Scientist: The design is an antibody Fv against a putative snRNP Sm-like protein from Archaea.

Target: MPPRPLDVLNRSLKSPVIVRLKGGREFRGTLDGYDIHMNLVLLDAEEIQNGEVVRKVGSVVIRGDTVVFVSPAPGGE

Starting design: VH: EVQLQQSGPELVKPGASVKISCKASGYTSRYIIINWVKQSPEKSLEWIGEMLLNFEFPTYNQNFKAKATLTVDQSSSTAYMQLKSLTSEDSAVYYCARNQAKEGLLGLPGMDVWGTGTTVTVSS VL: DIQMTQSPASLSASVGATVTITCRTSENVDDGLAWYQQRQGKSPQLLVYAADNLHDGVPSRFSGSGSGTQYSLKINSLQSEDVARYYCQHSEDYPYTFGGGTQLEIK

How does it sit?

Colleague: Structures and outcomes alike are computed predictions here, with no assay behind them. Numbering runs sequentially along each chain, not by an antibody scheme.

Heavy-chain Arg30 and Tyr31 in CDR-H1 meet target Asp32. In CDR-H2, heavy-chain Phe55 and Phe57 cover the strands around target Val61, while heavy-chain Leu105 and Leu106 in CDR-H3 lie against target Tyr34. Light-chain Tyr94 and Tyr96 contact His37 in a target loop.

Scientist: What happens with heavy-chain R30G plus light-chain Y94R?

Colleague: Arg30 forms a salt bridge with target Asp32, though near the like-charged target Lys14, and Tyr94 rests on target His37. This variant is expected to be a far weaker binder, so the starting design remains the parent. No reliable pose emerges. Losing either the charge pair or the ring contact could be responsible.

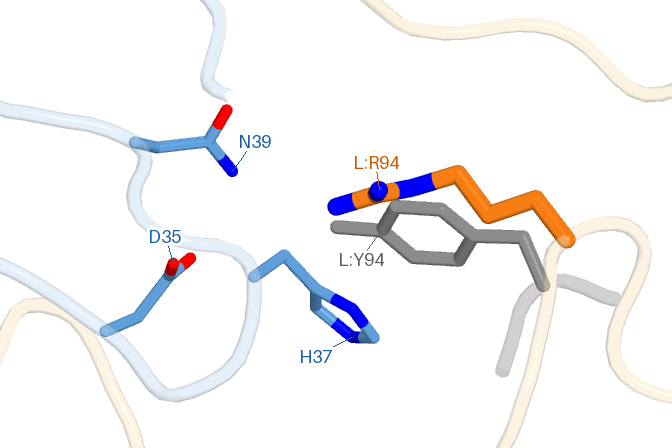
Light-chain Y94R near target Asp35, His37 and Asn39, with the old side chain gray, the new one orange and target residues blue. Here and below, any dashes link polar atoms that lie close in one sampled model; the text counts only contacts that most of the models share.

Scientist: And heavy-chain L106S?

Colleague: Leu106 nestles among target Gly33, Tyr34, Asp35, Asn39 and Val41, its backbone hydrogen-bonded to that of Tyr34. A much weaker binder is expected, and it cannot be placed with confidence. Serine is probably too small and polar for this patch.

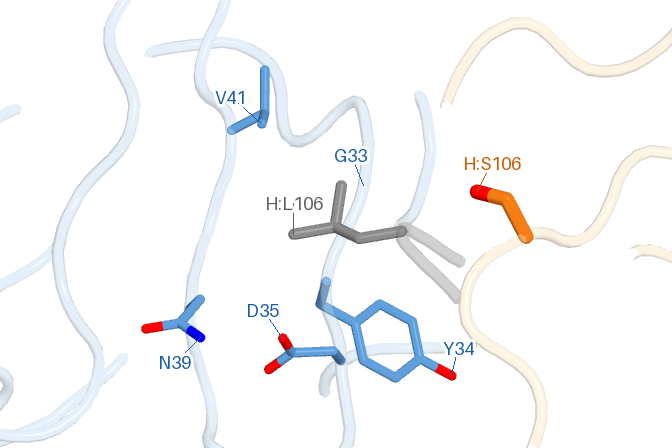
Heavy-chain L106S laid onto the parent's pose, with target Gly33, Tyr34, Asp35, Asn39 and Val41.

Scientist: What about heavy-chain Y31W?

Colleague: Tyr31 hydrogen-bonds to target Asp32 and lies against it and target Val41. With tryptophan, expected binding is far weaker. The pose is uncertain, but the bulkier ring may fit poorly, and it lacks the hydroxyl.

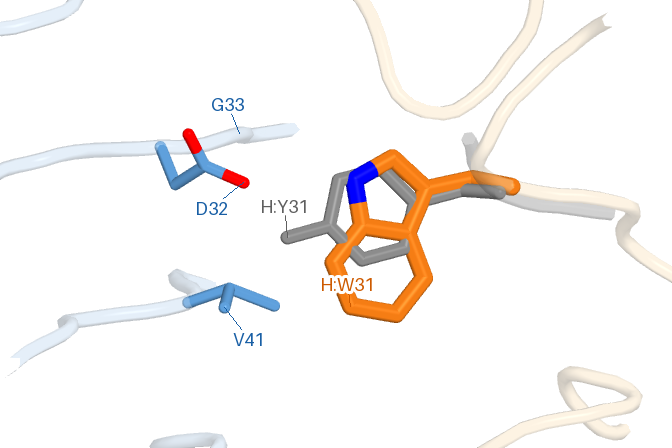
Heavy-chain Y31W laid onto the parent's pose, with target Asp32, Gly33 and Val41.

Scientist: How does heavy-chain N54Q fare?

Colleague: Asn54, in CDR-H2, has no consistent contact with the target. The variant is expected to be a stronger binder and becomes the parent. The longer glutamine finds no steady partner either, so contacts don't explain the gain.

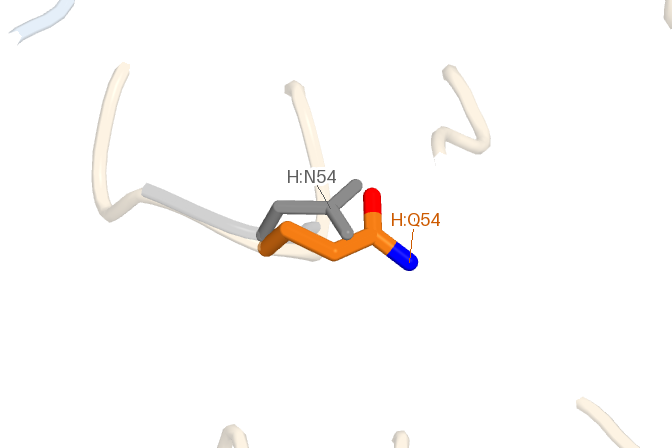
Heavy-chain N54Q, with no target residue close enough to draw.

Scientist: Take heavy-chain I33D together with heavy-chain L105T.

Colleague: Ile33, in CDR-H1, grazes target Asp35, and Leu105 leans on target Tyr34. The pair is expected to make a far weaker binder, with no dependable pose. Aspartate may repel target Asp35, and threonine may cover the ring poorly, but the effects can't be separated.

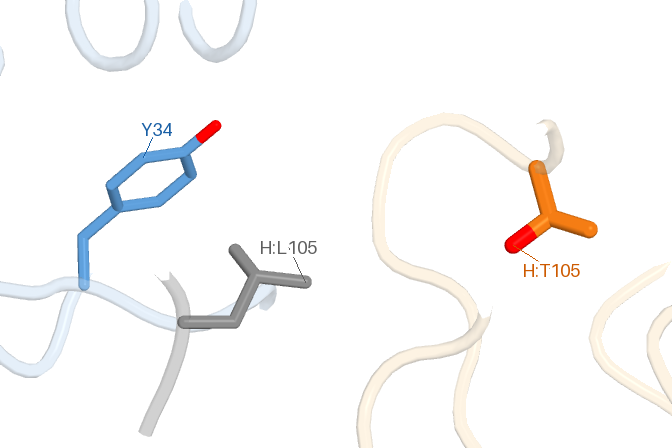
Heavy-chain L105T laid onto the parent's pose, with target Tyr34.

Scientist: What does heavy-chain L105H do?

Colleague: It replaces that same leucine on target Tyr34. A stronger binder is expected, and the swap is carried forward. Histidine keeps the contact, perhaps because its flat ring suits an aromatic neighbor. Heavy-chain Glu103 also gains a salt bridge to target Lys14, and heavy-chain Tyr31 recovers packing against target Asp32, so part of the benefit may be indirect.

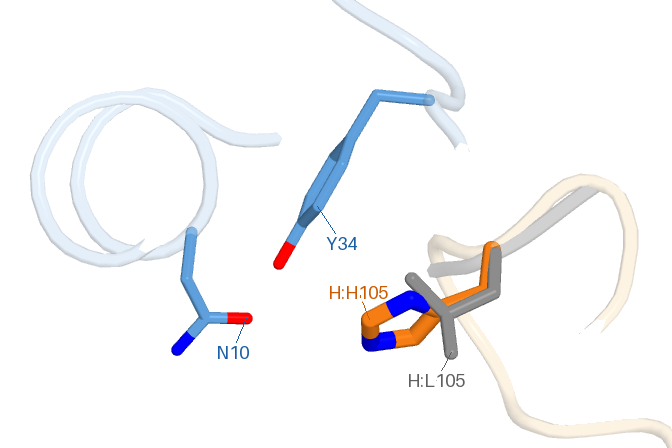
Heavy-chain L105H with target Asn10 and Tyr34.

Scientist: And K102E with H105D, both heavy-chain?

Colleague: Lys102, in CDR-H3, has no steady target partner, while His105 sits on target Tyr34. This variant is expected to bind far more weakly. Glu102 makes no lasting contact, Asp105 only brushes Tyr34, and heavy-chain Arg30 loses its packing against target Asp32. The missing ring or the added negative charge near target aspartates could be to blame.

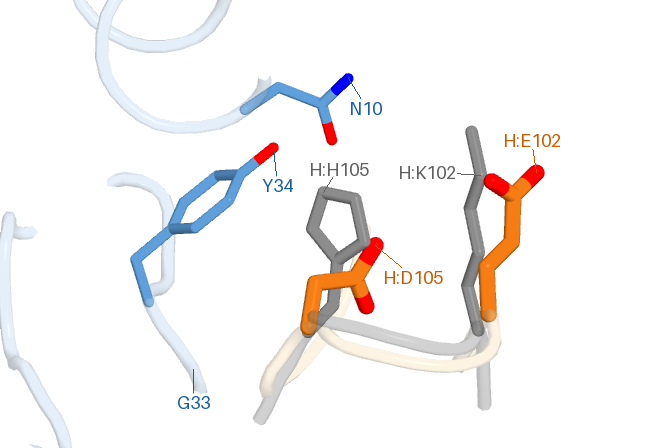
Heavy-chain H105D and K102E with target Asn10, Gly33 and Tyr34.

Scientist: What about heavy-chain P58T plus light-chain D93E?

Colleague: Pro58, in CDR-H2, hydrogen-bonds through its backbone to target Arg63, and Asp93, in CDR-L3, skims target His37. Together the swaps give what is expected to be a stronger binder, and both enter the parent. Thr58 keeps the backbone bond and Glu93 stays marginal, so the contacts reveal neither a reason nor which swap matters.

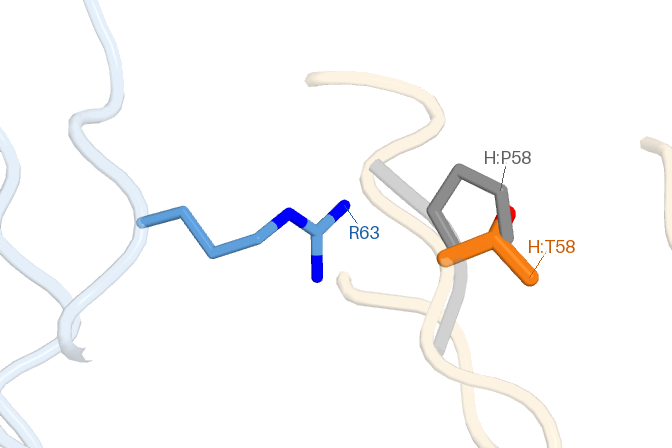
Heavy-chain P58T with target Arg63.

Scientist: How about light-chain E92Y?

Colleague: Glu92, in CDR-L3, only just reaches target His37. The expectation is a weaker binder. Tyrosine is equally peripheral, so its ring adds no real packing, and the contacts leave the decline unexplained.

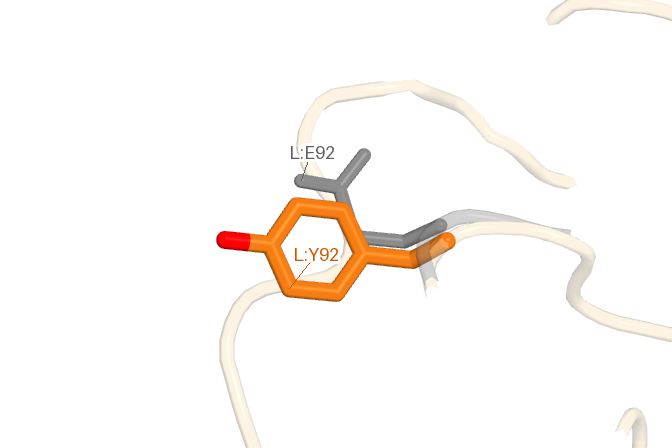
Light-chain E92Y, with no target residue close enough to draw.

Scientist: And light-chain Y94L?

Colleague: In this parent, Tyr94 rests on target His37 and hydrogen-bonds to target Asn39. Leucine is expected to give a far weaker binder. It still meets His37, but the bond to Asn39 is gone, suggesting that hydrophobic bulk cannot replace a ring bearing a hydroxyl.

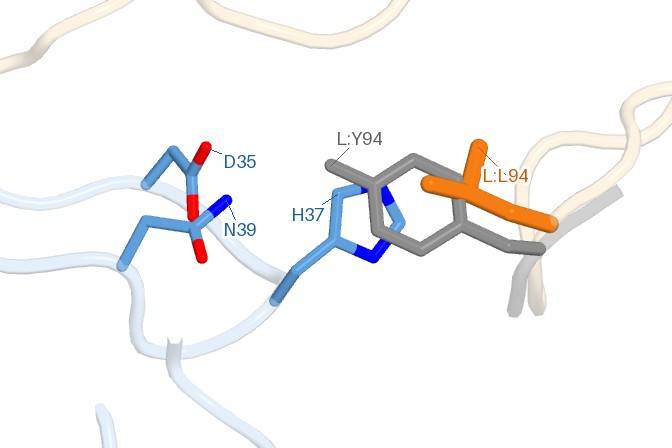
Light-chain Y94L with target Asp35, His37 and Asn39.

Scientist: What follows from heavy-chain F55V?

Colleague: Phe55 spans target Val41, Ser59, Val60 and Val61. Expected binding becomes much weaker. Valine reaches only Val61, and the salt bridge from heavy-chain Glu103 to target Lys14 disappears. This largely nonpolar strand surface seems to need a broad side chain.

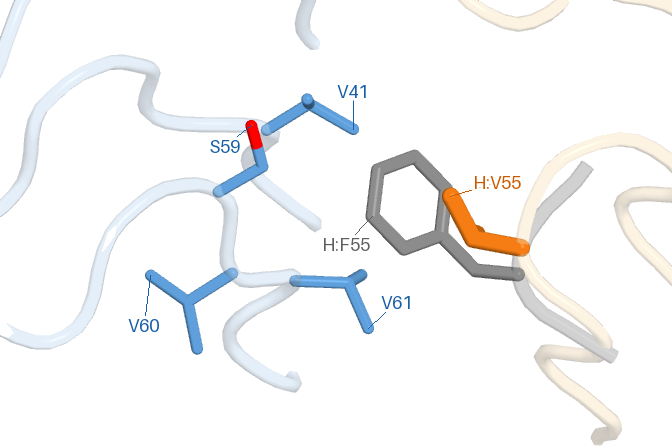
Heavy-chain F55V with target Val41, Ser59, Val60 and Val61.

Scientist: What about heavy-chain Y31F?

Colleague: Tyr31 still contacts target Asp32 and Val41, with its hydrogen bond to Asp32. This variant is expected to be a weaker binder. Phenylalanine lies against both residues and target Gly33 but loses the bond. Since only the hydroxyl is removed, that bond probably contributes.

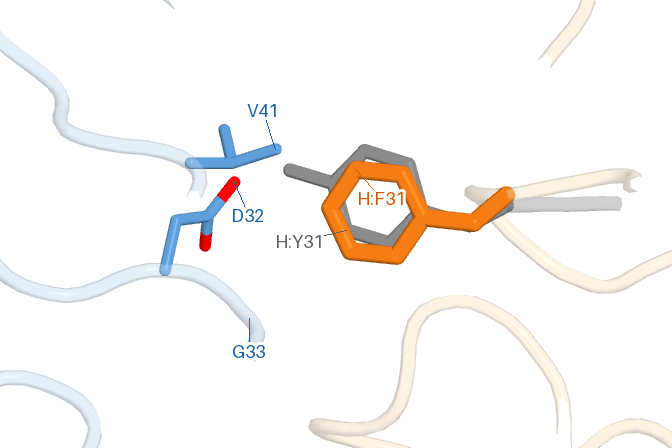
Heavy-chain Y31F with target Asp32, Gly33 and Val41.

Scientist: And light-chain G32I?

Colleague: Gly32, in CDR-L1, makes no stable target contact. The variant is expected to be a stronger binder and takes over as parent. Isoleucine reaches target Ile36, likely burying nonpolar loop surface that glycine, having no side chain, leaves uncovered.

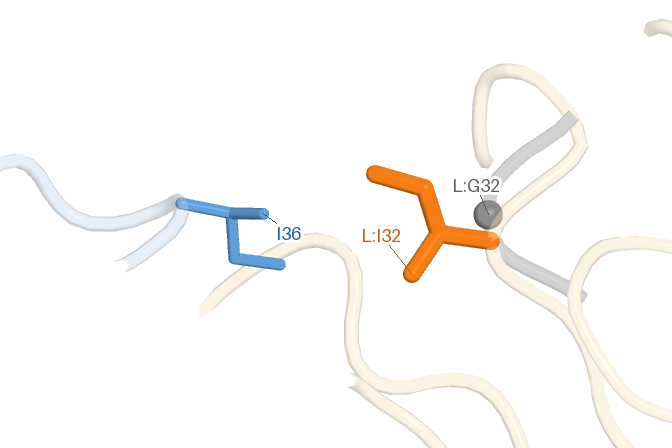
Light-chain G32I with target Ile36.

Scientist: How does heavy-chain Y31V do?

Colleague: It replaces the tyrosine that bonds to target Asp32 and covers target Val41. A far weaker binder is expected, without a trustworthy pose. Valine and tryptophan both cost more than phenylalanine, which suggests that a ring of this size matters as well as the hydroxyl.

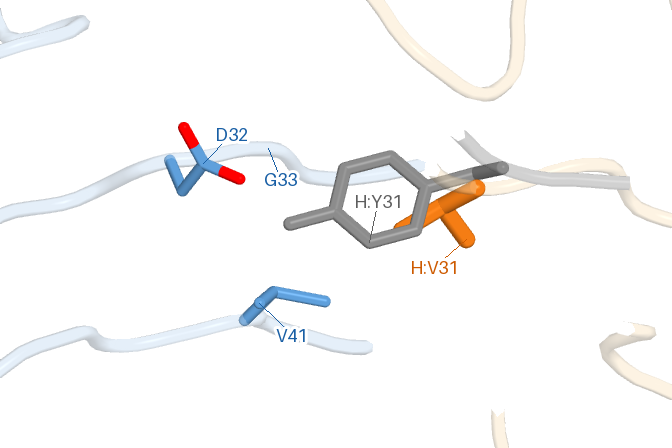
Heavy-chain Y31V with target Asp32, Gly33 and Val41.

Scientist: What happens with light-chain E92P?

Colleague: Glu92 lies at the fringe of target His37. Proline is expected to make the binder weaker. It grazes target Ile36 and His37, while light-chain Tyr94 gains a hydrogen bond to His37 and light-chain Tyr96 gains packing there. Those additions don't explain the result. Since tyrosine also loses ground here, glutamate's charge may be useful.

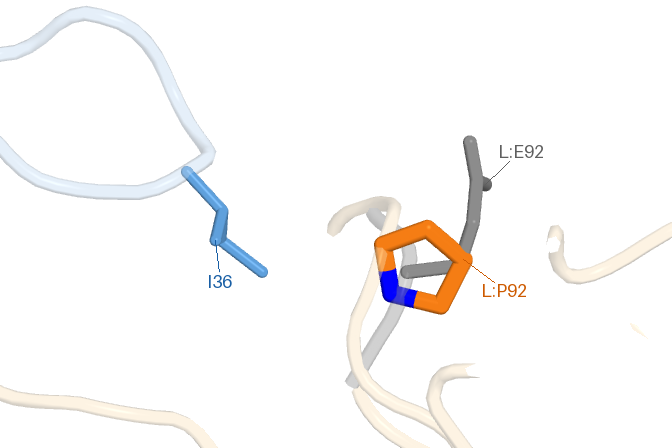
Light-chain E92P with target Ile36.

Scientist: And heavy-chain L52P?

Colleague: Leu52, in CDR-H2, lightly touches target Val41 and Val61. The variant is expected to be a much weaker binder. Proline has no steady contact, heavy-chain Phe55 loses target Ser59 and Val60, and heavy-chain Tyr31 loses packing against target Asp32, although heavy-chain Phe57 picks up target Ile62. Proline restricts the backbone and may distort the loop.

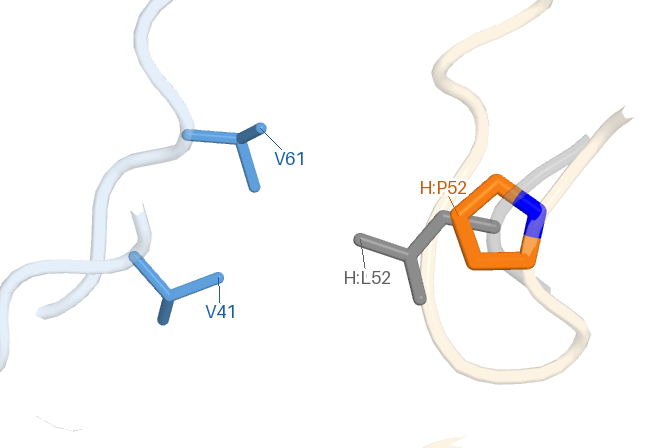
Heavy-chain L52P with target Val41 and Val61.

Scientist: What about heavy-chain L106Q?

Colleague: Leu106 fills the patch between target Tyr34 and Val41 and pairs with the Tyr34 backbone. Here a far weaker binder is expected. Glutamine hydrogen-bonds to and lies against Tyr34 alone. Heavy-chain His105 trades its Tyr34 packing for a backbone bond and moves onto target Leu13 and Lys14. Heavy-chain Glu103 loses its salt bridge, and heavy-chain Gly104 its backbone bond to Tyr34. As with serine, a polar side chain seems unable to anchor the loop.

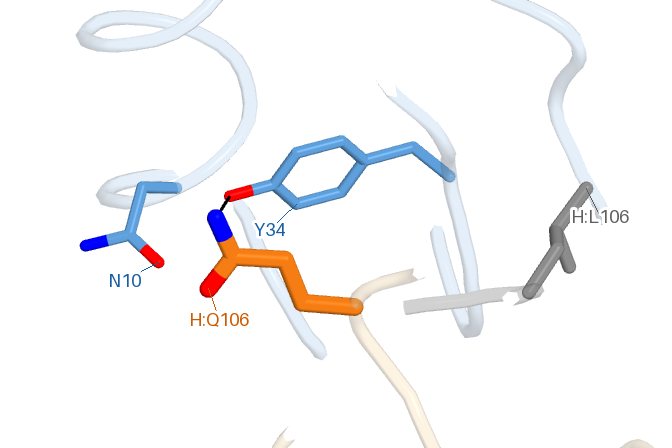
Heavy-chain L106Q with target Asn10 and Tyr34, the parent laid onto the variant's pose.

Scientist: Which design is best overall?

Colleague: The one carrying heavy-chain N54Q, P58T and L105H with light-chain G32I and D93E. It is expected to be a far stronger binder than the start, and its interface is confidently predicted.

Final design: VH: EVQLQQSGPELVKPGASVKISCKASGYTSRYIIINWVKQSPEKSLEWIGEMLLQFEFTTYNQNFKAKATLTVDQSSSTAYMQLKSLTSEDSAVYYCARNQAKEGHLGLPGMDVWGTGTTVTVSS VL: DIQMTQSPASLSASVGATVTITCRTSENVDDILAWYQQRQGKSPQLLVYAADNLHDGVPSRFSGSGSGTQYSLKINSLQSEDVARYYCQHSEEYPYTFGGGTQLEIK

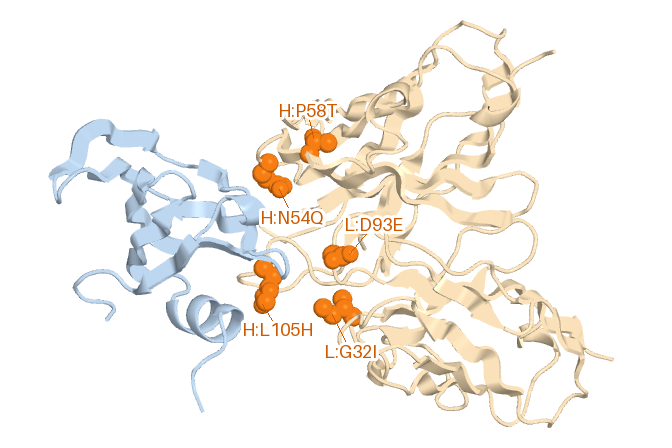
The whole final complex, target pale blue and binder pale orange, with side chains that differ from the start as orange spheres.

Scientist: So what does this target want?

Colleague: The predictions favor hydrophobic cover on its strands, from heavy-chain Phe55 and Leu106, and tyrosines that both pack and hydrogen-bond: heavy-chain Tyr31 at target Asp32, and light-chain Tyr94 at target His37 and Asn39. They also favor heavy-chain His105 on target Tyr34 and a nonpolar light-chain Ile32 on target Ile36. Heavy-chain Gln54 and light-chain Glu92 are preferred for less visible reasons.

They disfavor shrinking the hydrophobic anchors or making them polar, changing those tyrosines' rings or removing their hydroxyls, and putting proline at heavy-chain position 52. New heavy-chain acidic residues near this aspartate-bearing face also look risky, though that rests on paired swaps alone.